Target, a DUF4332 domain-containing protein from Leptolyngbyaceae: MYVSLSTKLDIVKLPKAYLVKSANHSVAQLPGLSQSQIEQLKAIGIVTTFDLLRQGNSVVQRQQLSKKLSTNIKHIHKWAALANLSRIPSVGCQYCGLLLHAGVSTPQQLATMSVQQLHPQLLRLQVQLFNRVDRAPDTAQVAAWIQQAQQILA

Starting design, an 89-residue minibinder: DEELRELIRQLEALDRNLFAHLEKKRFSLRGSPFSGWLTPENMEAIRRSGRILRRLLRKAKREGSLSPEERRRARRLYREIYRHIFGPE

Folding the sequences together gives this model.
Amino acid sequence: MYVSLSTKLDIVKLPKAYLVKSANHSVAQLPGLSQSQIEQLKAIGIVTTFDLLRQGNSVVQRQQLSKKLSTNIKHIHKWAALANLSRIPSVGCQYCGLLLHAGVSTPQQLATMSVQQLHPQLLRLQVQLFNRVDRAPDTAQVAAWIQQAQQILA
Amino acid sequence: DEELRELIRQLEALDRNLFAHLEKKRFSLRGSPFSGWLTPENMEAIRRSGRILRRLLRKAKREGSLSPEERRRARRLYREIYRHIFGPE
Repeated sequence: MYVSLSTKLDIVKLPKAYLVKSANHSVAQLPGLSQSQIEQLKAIGIVTTFDLLRQGNSVVQRQQLSKKLSTNIKHIHKWAALANLSRIPSVGCQYCGLLLHAGVSTPQQLATMSVQQLHPQLLRLQVQLFNRVDRAPDTAQVAAWIQQAQQILA
Repeated sequence: DEELRELIRQLEALDRNLFAHLEKKRFSLRGSPFSGWLTPENMEAIRRSGRILRRLLRKAKREGSLSPEERRRARRLYREIYRHIFGPE
């Protein structure tokens, strides 16, 4: 059975055009933040999603943010997860909320999924919650998300 | 009027899944598909918008029409709610 050689050779030989860098966004573009919360984050030096990930990487750091913002730590966990997912360029701030509501909380998790598992869940959420078929990702978009998550982790 | 029918369908989805739960005397989303997704800090802004959108939905269903100004207001408030949950369109 001759299965694994082409996969490793393909990965090693990929041109630089397949290298994907994490995207950085204004936290104002993340879902689930009010204008007041955006201003509170700005006041403590968190303007971008990279700032949020830097200051909220550990449980201890998130506890400190929770105290500074007078906000339950579960919301800090949510904002950090959204920021982390938004690093994937094809996901960005536009789809990080949908992914989180579908139960995908990290790029690492996303990188292990198949389009066949994920796409039906996303379509169901989009239609069921908002009836927005026009905003539902198609299978090509979901495949791109998974591929870019794998490339960022590589 | 396909645009109006689509707006009605979109507002009906939000009514079932969000606005009906926000009209309870307690500030709670229990029983909603949005349970645990929205923070208490975000819900107050959405509550006011939701009351307006429910009024517009009832008018549209009763009368079969909304003025251009009412449609613009409904679309703006709908986008704001969508942004709070999923992110910008």

The largely helical site on the target included a nonpolar surface formed by Leu98, Leu125, Leu129 and Phe130, together with His101, the His75/Lys78 pair, and loop residues such as Gly32 and Arg132. The binder approached it with helices 1 and 3 and its loops. All structures and binding changes were computed predictions, not measurements. Each design was compared with the template, the best design up to that point.

T39S altered a binder loop threonine that packed against target His75. The variant was predicted to lose much of its affinity. No reliable pose emerged, so the cause was uncertain, although the methyl group that serine lacks may have supported the histidine contact.

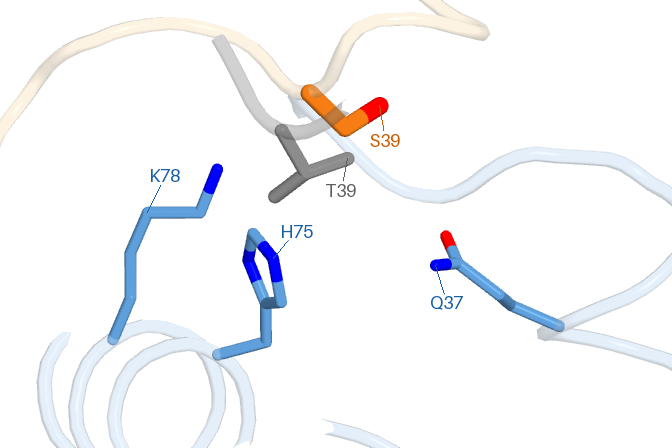
T39S near target Gln37, His75 and Lys78, with the old side chain gray, the new one orange and target residues blue. Each close-up shows one of several predicted models, with close polar atoms joined by dashes; some don't hold up in repeat predictions, and the text doesn't count them.

N17M replaced a helix 1 asparagine that hydrogen-bonded to the backbone of target Gln128 and rested on Leu129. Predicted affinity fell sharply relative to the template. The complex could not be modelled with confidence, but methionine's inability to reproduce the amide's hydrogen bond was a plausible cause.

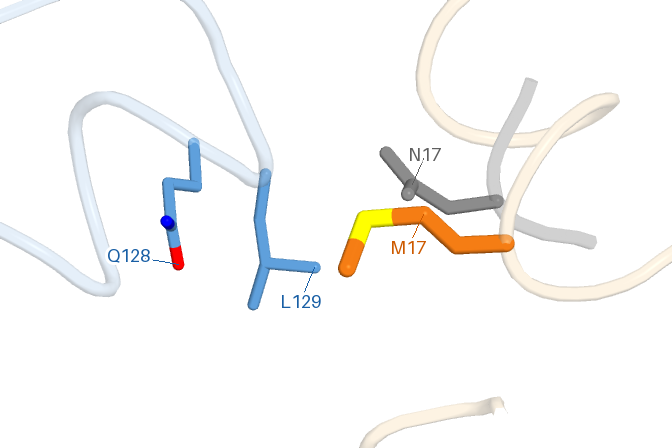
N17M with target Gln128 and Leu129.

N42E changed a helix 2 asparagine that only grazed target Gly32, Leu33, Ser34 and Gln37. The substitution was computed to be strongly favorable, and this design became the template. Glu42 packed against target His75 and formed a salt bridge with Lys78, probably because it supplied both reach and a complementary charge. Elsewhere, binder Leu38 gained packing on target His101 and binder His84 on Gly32, while binder Ala13 left Phe130.

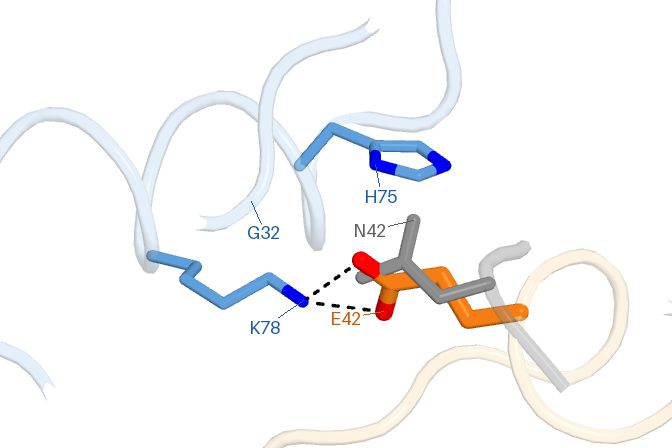
N42E with target Gly32, His75 and Lys78, the old binder overlaid on the new pose.

P33E replaced a loop proline in light contact with target His101, Arg124 and Leu125. Modelled binding worsened greatly. The backbone of Glu33 hydrogen-bonded to target Gln121, and binder Glu41 took over from Glu42 against target His75. This rearrangement suggested that the rigid proline had helped hold the loop and the following helix in position.

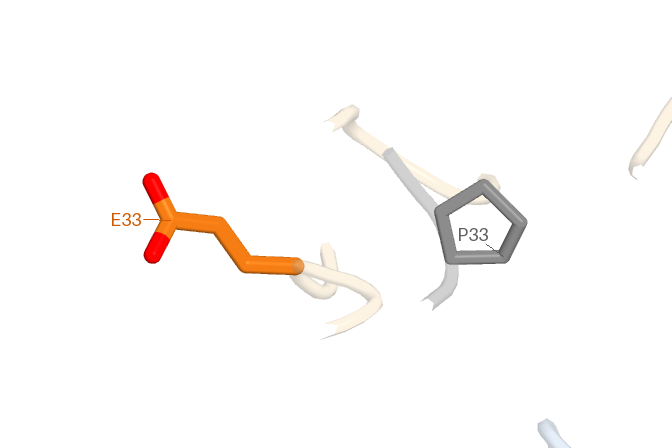
P33E, the old binder overlaid on the new pose, with no target residue near enough to draw.

F86L exchanged a helix 3 phenylalanine that lay against target Gly97, Leu98, His101 and Phe130. After the substitution, predicted affinity was higher, and the design, N42E/F86L, became the template. Leu86 packed only on Leu98 and Phe130. The contacts alone did not explain the gain, though a smaller, branched side chain may have fitted this nonpolar surface more comfortably.

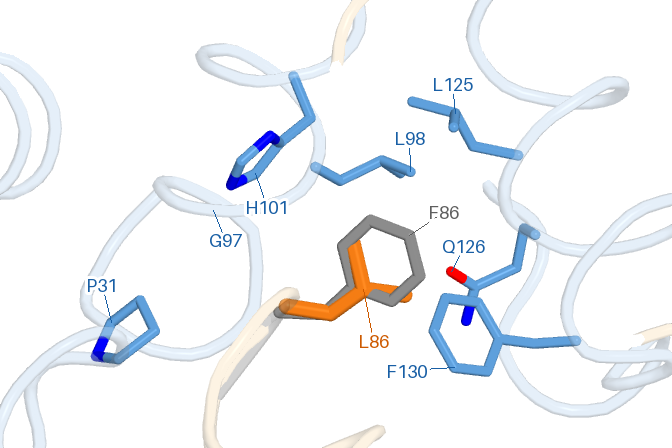
F86L with target residues including Gly97, Leu98, His101 and Phe130.

W37V replaced a loop tryptophan that covered target His77, Lys78 and Leu100 and hydrogen-bonded to Lys78 through its backbone. It was predicted to weaken binding. Val37 packed on Lys78, Leu100 and His101 but lost His77 and the hydrogen bond, and binder Leu38 left target His101. New backbone hydrogen bonds from binder Ile85 and Pro88 apparently did not make up for the broad indole ring.

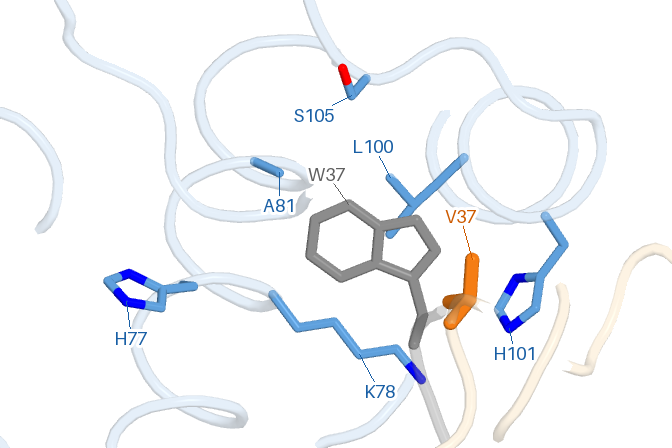
W37V with target residues including His77, Lys78, Leu100 and His101.

P88E altered a proline near the binder's C-terminus that packed on target Cys93. The variant was expected to lose affinity. Glu88 merely brushed target Arg135 and formed no salt bridge, although binder Trp37 gained contact with target Ser105. Losing a compact nonpolar contact, and perhaps some backbone rigidity, was the likely cost.

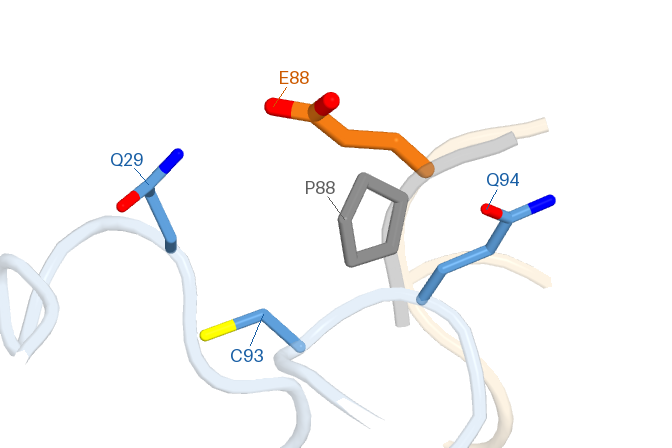
P88E with target Gln29, Cys93 and Gln94.

F34W enlarged a loop phenylalanine that sat against target His101, Leu125 and Leu129. Predicted affinity stayed about level, and the template was retained. Trp34 kept His101 and Leu125 and added a backbone hydrogen bond to His101, but it lost Leu129, and binder Pro33 lost Leu125. These changes appeared to cancel.

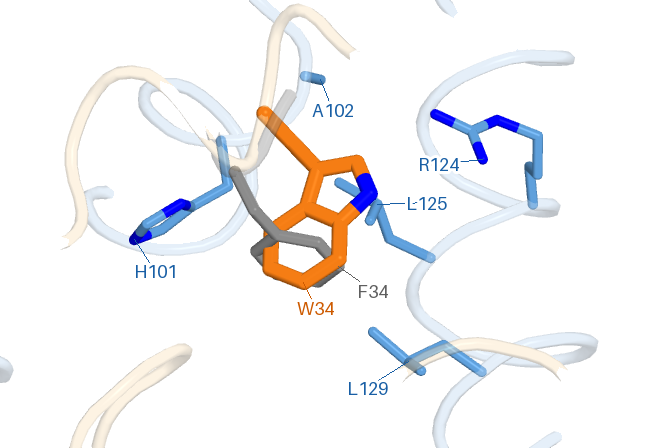
F34W with target residues including His101, Leu125 and Leu129.

L14A shortened a helix 1 leucine that packed on target Leu129 and Phe130. The substitution was computed to be unfavorable. Ala14 made no lasting contact, while binder Gln10 lost target Asn131 and binder Ile81 lost Phe130. The leucine probably completed a hydrophobic cluster that a methyl group was too short to join.

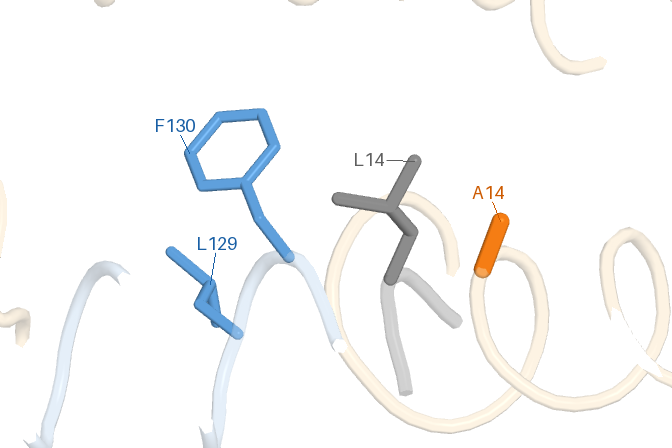
L14A with target Leu129 and Phe130.

Y82K replaced a helix 3 tyrosine that hydrogen-bonded to target Gln126 and packed on Phe130 and Arg132. Modelled binding deteriorated severely. Lys82 retained only Phe130. Binder Gln10, Asn17 and Glu42 also lost packing, although Pro33 gained some on target Gln128. The ring and hydroxyl probably anchored this region, and a positive charge may have been poorly suited to the vicinity of Arg132.

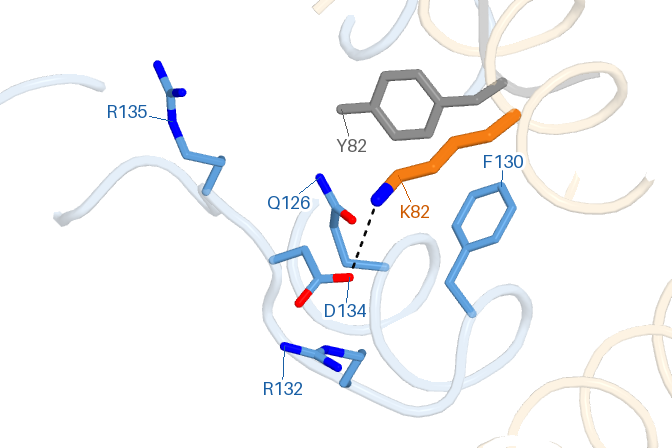
Y82K with target residues including Gln126, Phe130 and Arg132.

I85F changed a helix 3 isoleucine resting on target His101 and Phe130. After the substitution, predicted affinity was lower. Phe85 kept both contacts and added a backbone hydrogen bond with target Leu98, but binder Pro88 lost Cys93. The contacts gave no clear explanation; the bulkier ring may have displaced the binder's tail.

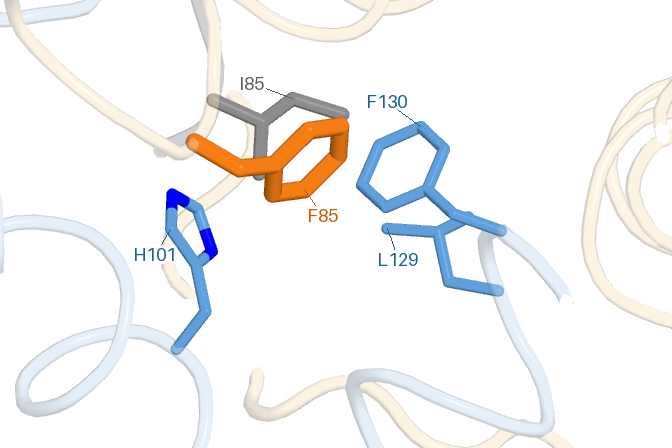
I85F with target His101, Leu129 and Phe130.

H84V replaced a helix 3 histidine that packed on target Gly32 and shared a backbone hydrogen bond with it. It was predicted to weaken binding. Val84 only skimmed target Pro31, Gly32 and Lys78, while binder Glu42 and Pro88 lost their packing on His75 and Cys93, respectively. Valine, short and less suited to a helix, may have failed to hold the backbone against the glycine.

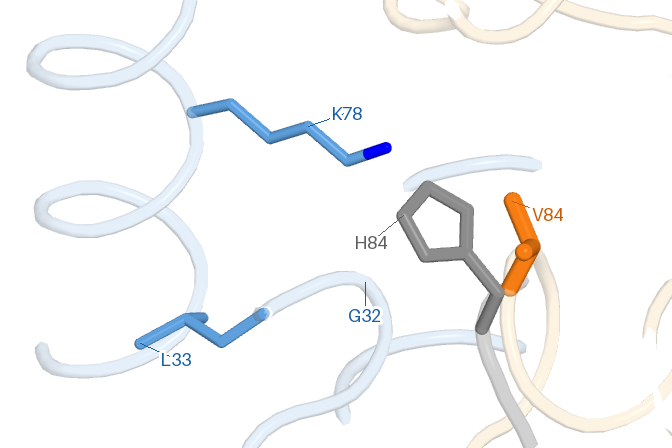
H84V with target Gly32, Leu33 and Lys78.

R9K exchanged a helix 1 arginine that made only glancing contact with target Asn131. The variant was expected to keep roughly the affinity of the template, which was retained. Lys9 was equally marginal, consistent with a position at the rim of the interface.

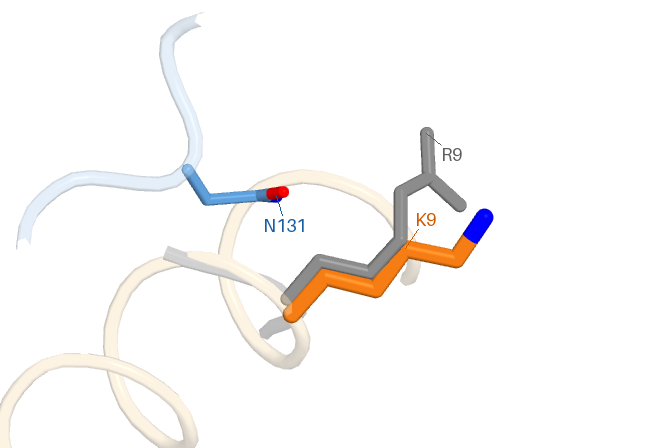
R9K with target Asn131.

R9H placed a shorter, largely neutral side chain at the same position beside target Asn131. Predicted affinity remained about level, and the template was unchanged. His9 also scarcely met Asn131, suggesting that neither length nor charge mattered much here.

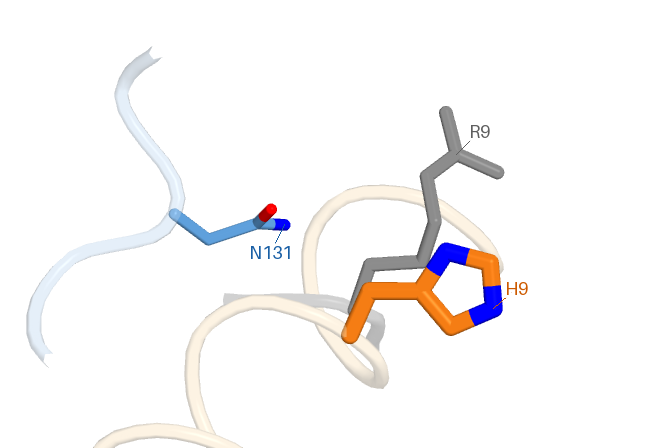
R9H with target Asn131.

E42T replaced the helix 2 glutamate that packed on target His75 and paired with Lys78. The substitution was computed to be strongly unfavorable. The pose shifted, leaving Thr42 in faint contact with target Gly32 and Ser34. Binder Pro33 and Phe34 lost Leu125 and Leu129, respectively, and binder Trp37 lost its hydrogen bond to Lys78. Like the original asparagine, threonine was short and uncharged, supporting the inference that the salt bridge helped fix the binder's orientation.

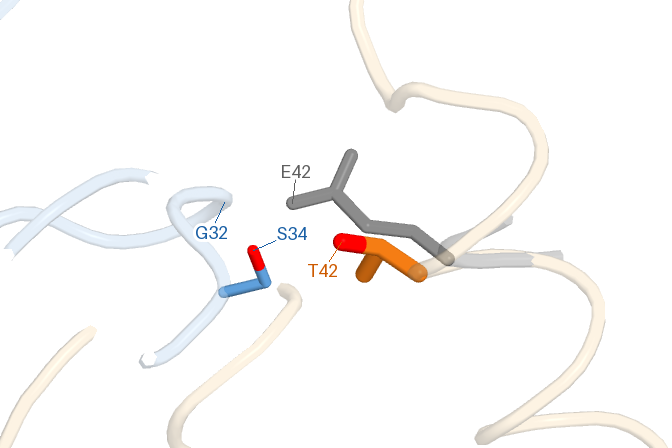
E42T with target Gly32 and Ser34, the old binder overlaid on the new pose.

The best design overall was N42E/F86L, which had a confidently modelled interface and was predicted to bind far better than the starting design: DEELRELIRQLEALDRNLFAHLEKKRFSLRGSPFSGWLTPEEMEAIRRSGRILRRLLRKAKREGSLSPEERRRARRLYREIYRHILGPE

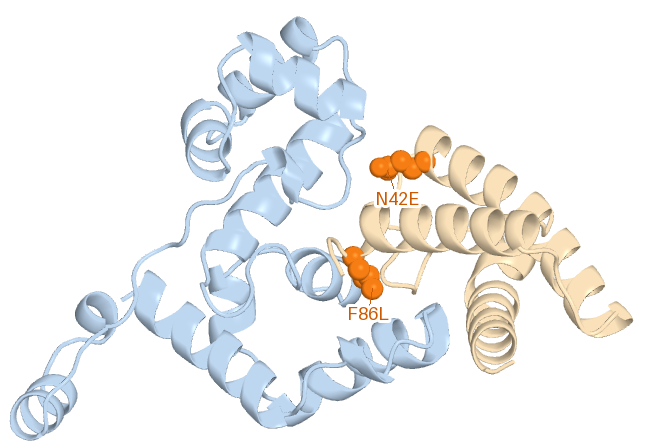
The final complex, with the target pale blue, the binder pale orange and the side chains differing from the start as orange spheres.

The predictions favored a hydrophobic cluster around target Phe130, with binder Leu14 reaching Leu129, Tyr82 also hydrogen-bonding to Gln126, and branched aliphatic residues rather than phenylalanine at positions 85 and 86. Beside target His75 and Lys78, they favored a long acidic side chain at binder position 42, threonine at 39 and a large aromatic at 37. They also supported keeping binder Asn17 and His84, which engaged the target backbone at Gln128 and Gly32, and the prolines at 33 and 88. Binder position 34 accepted either aromatic tested, and position 9 accepted arginine, lysine or histidine. The changes to avoid, on these predictions, were short neutral residues at 42, smaller side chains at 14, 37, 39 or 84, methionine at 17, lysine at 82, and glutamate in place of either interface proline.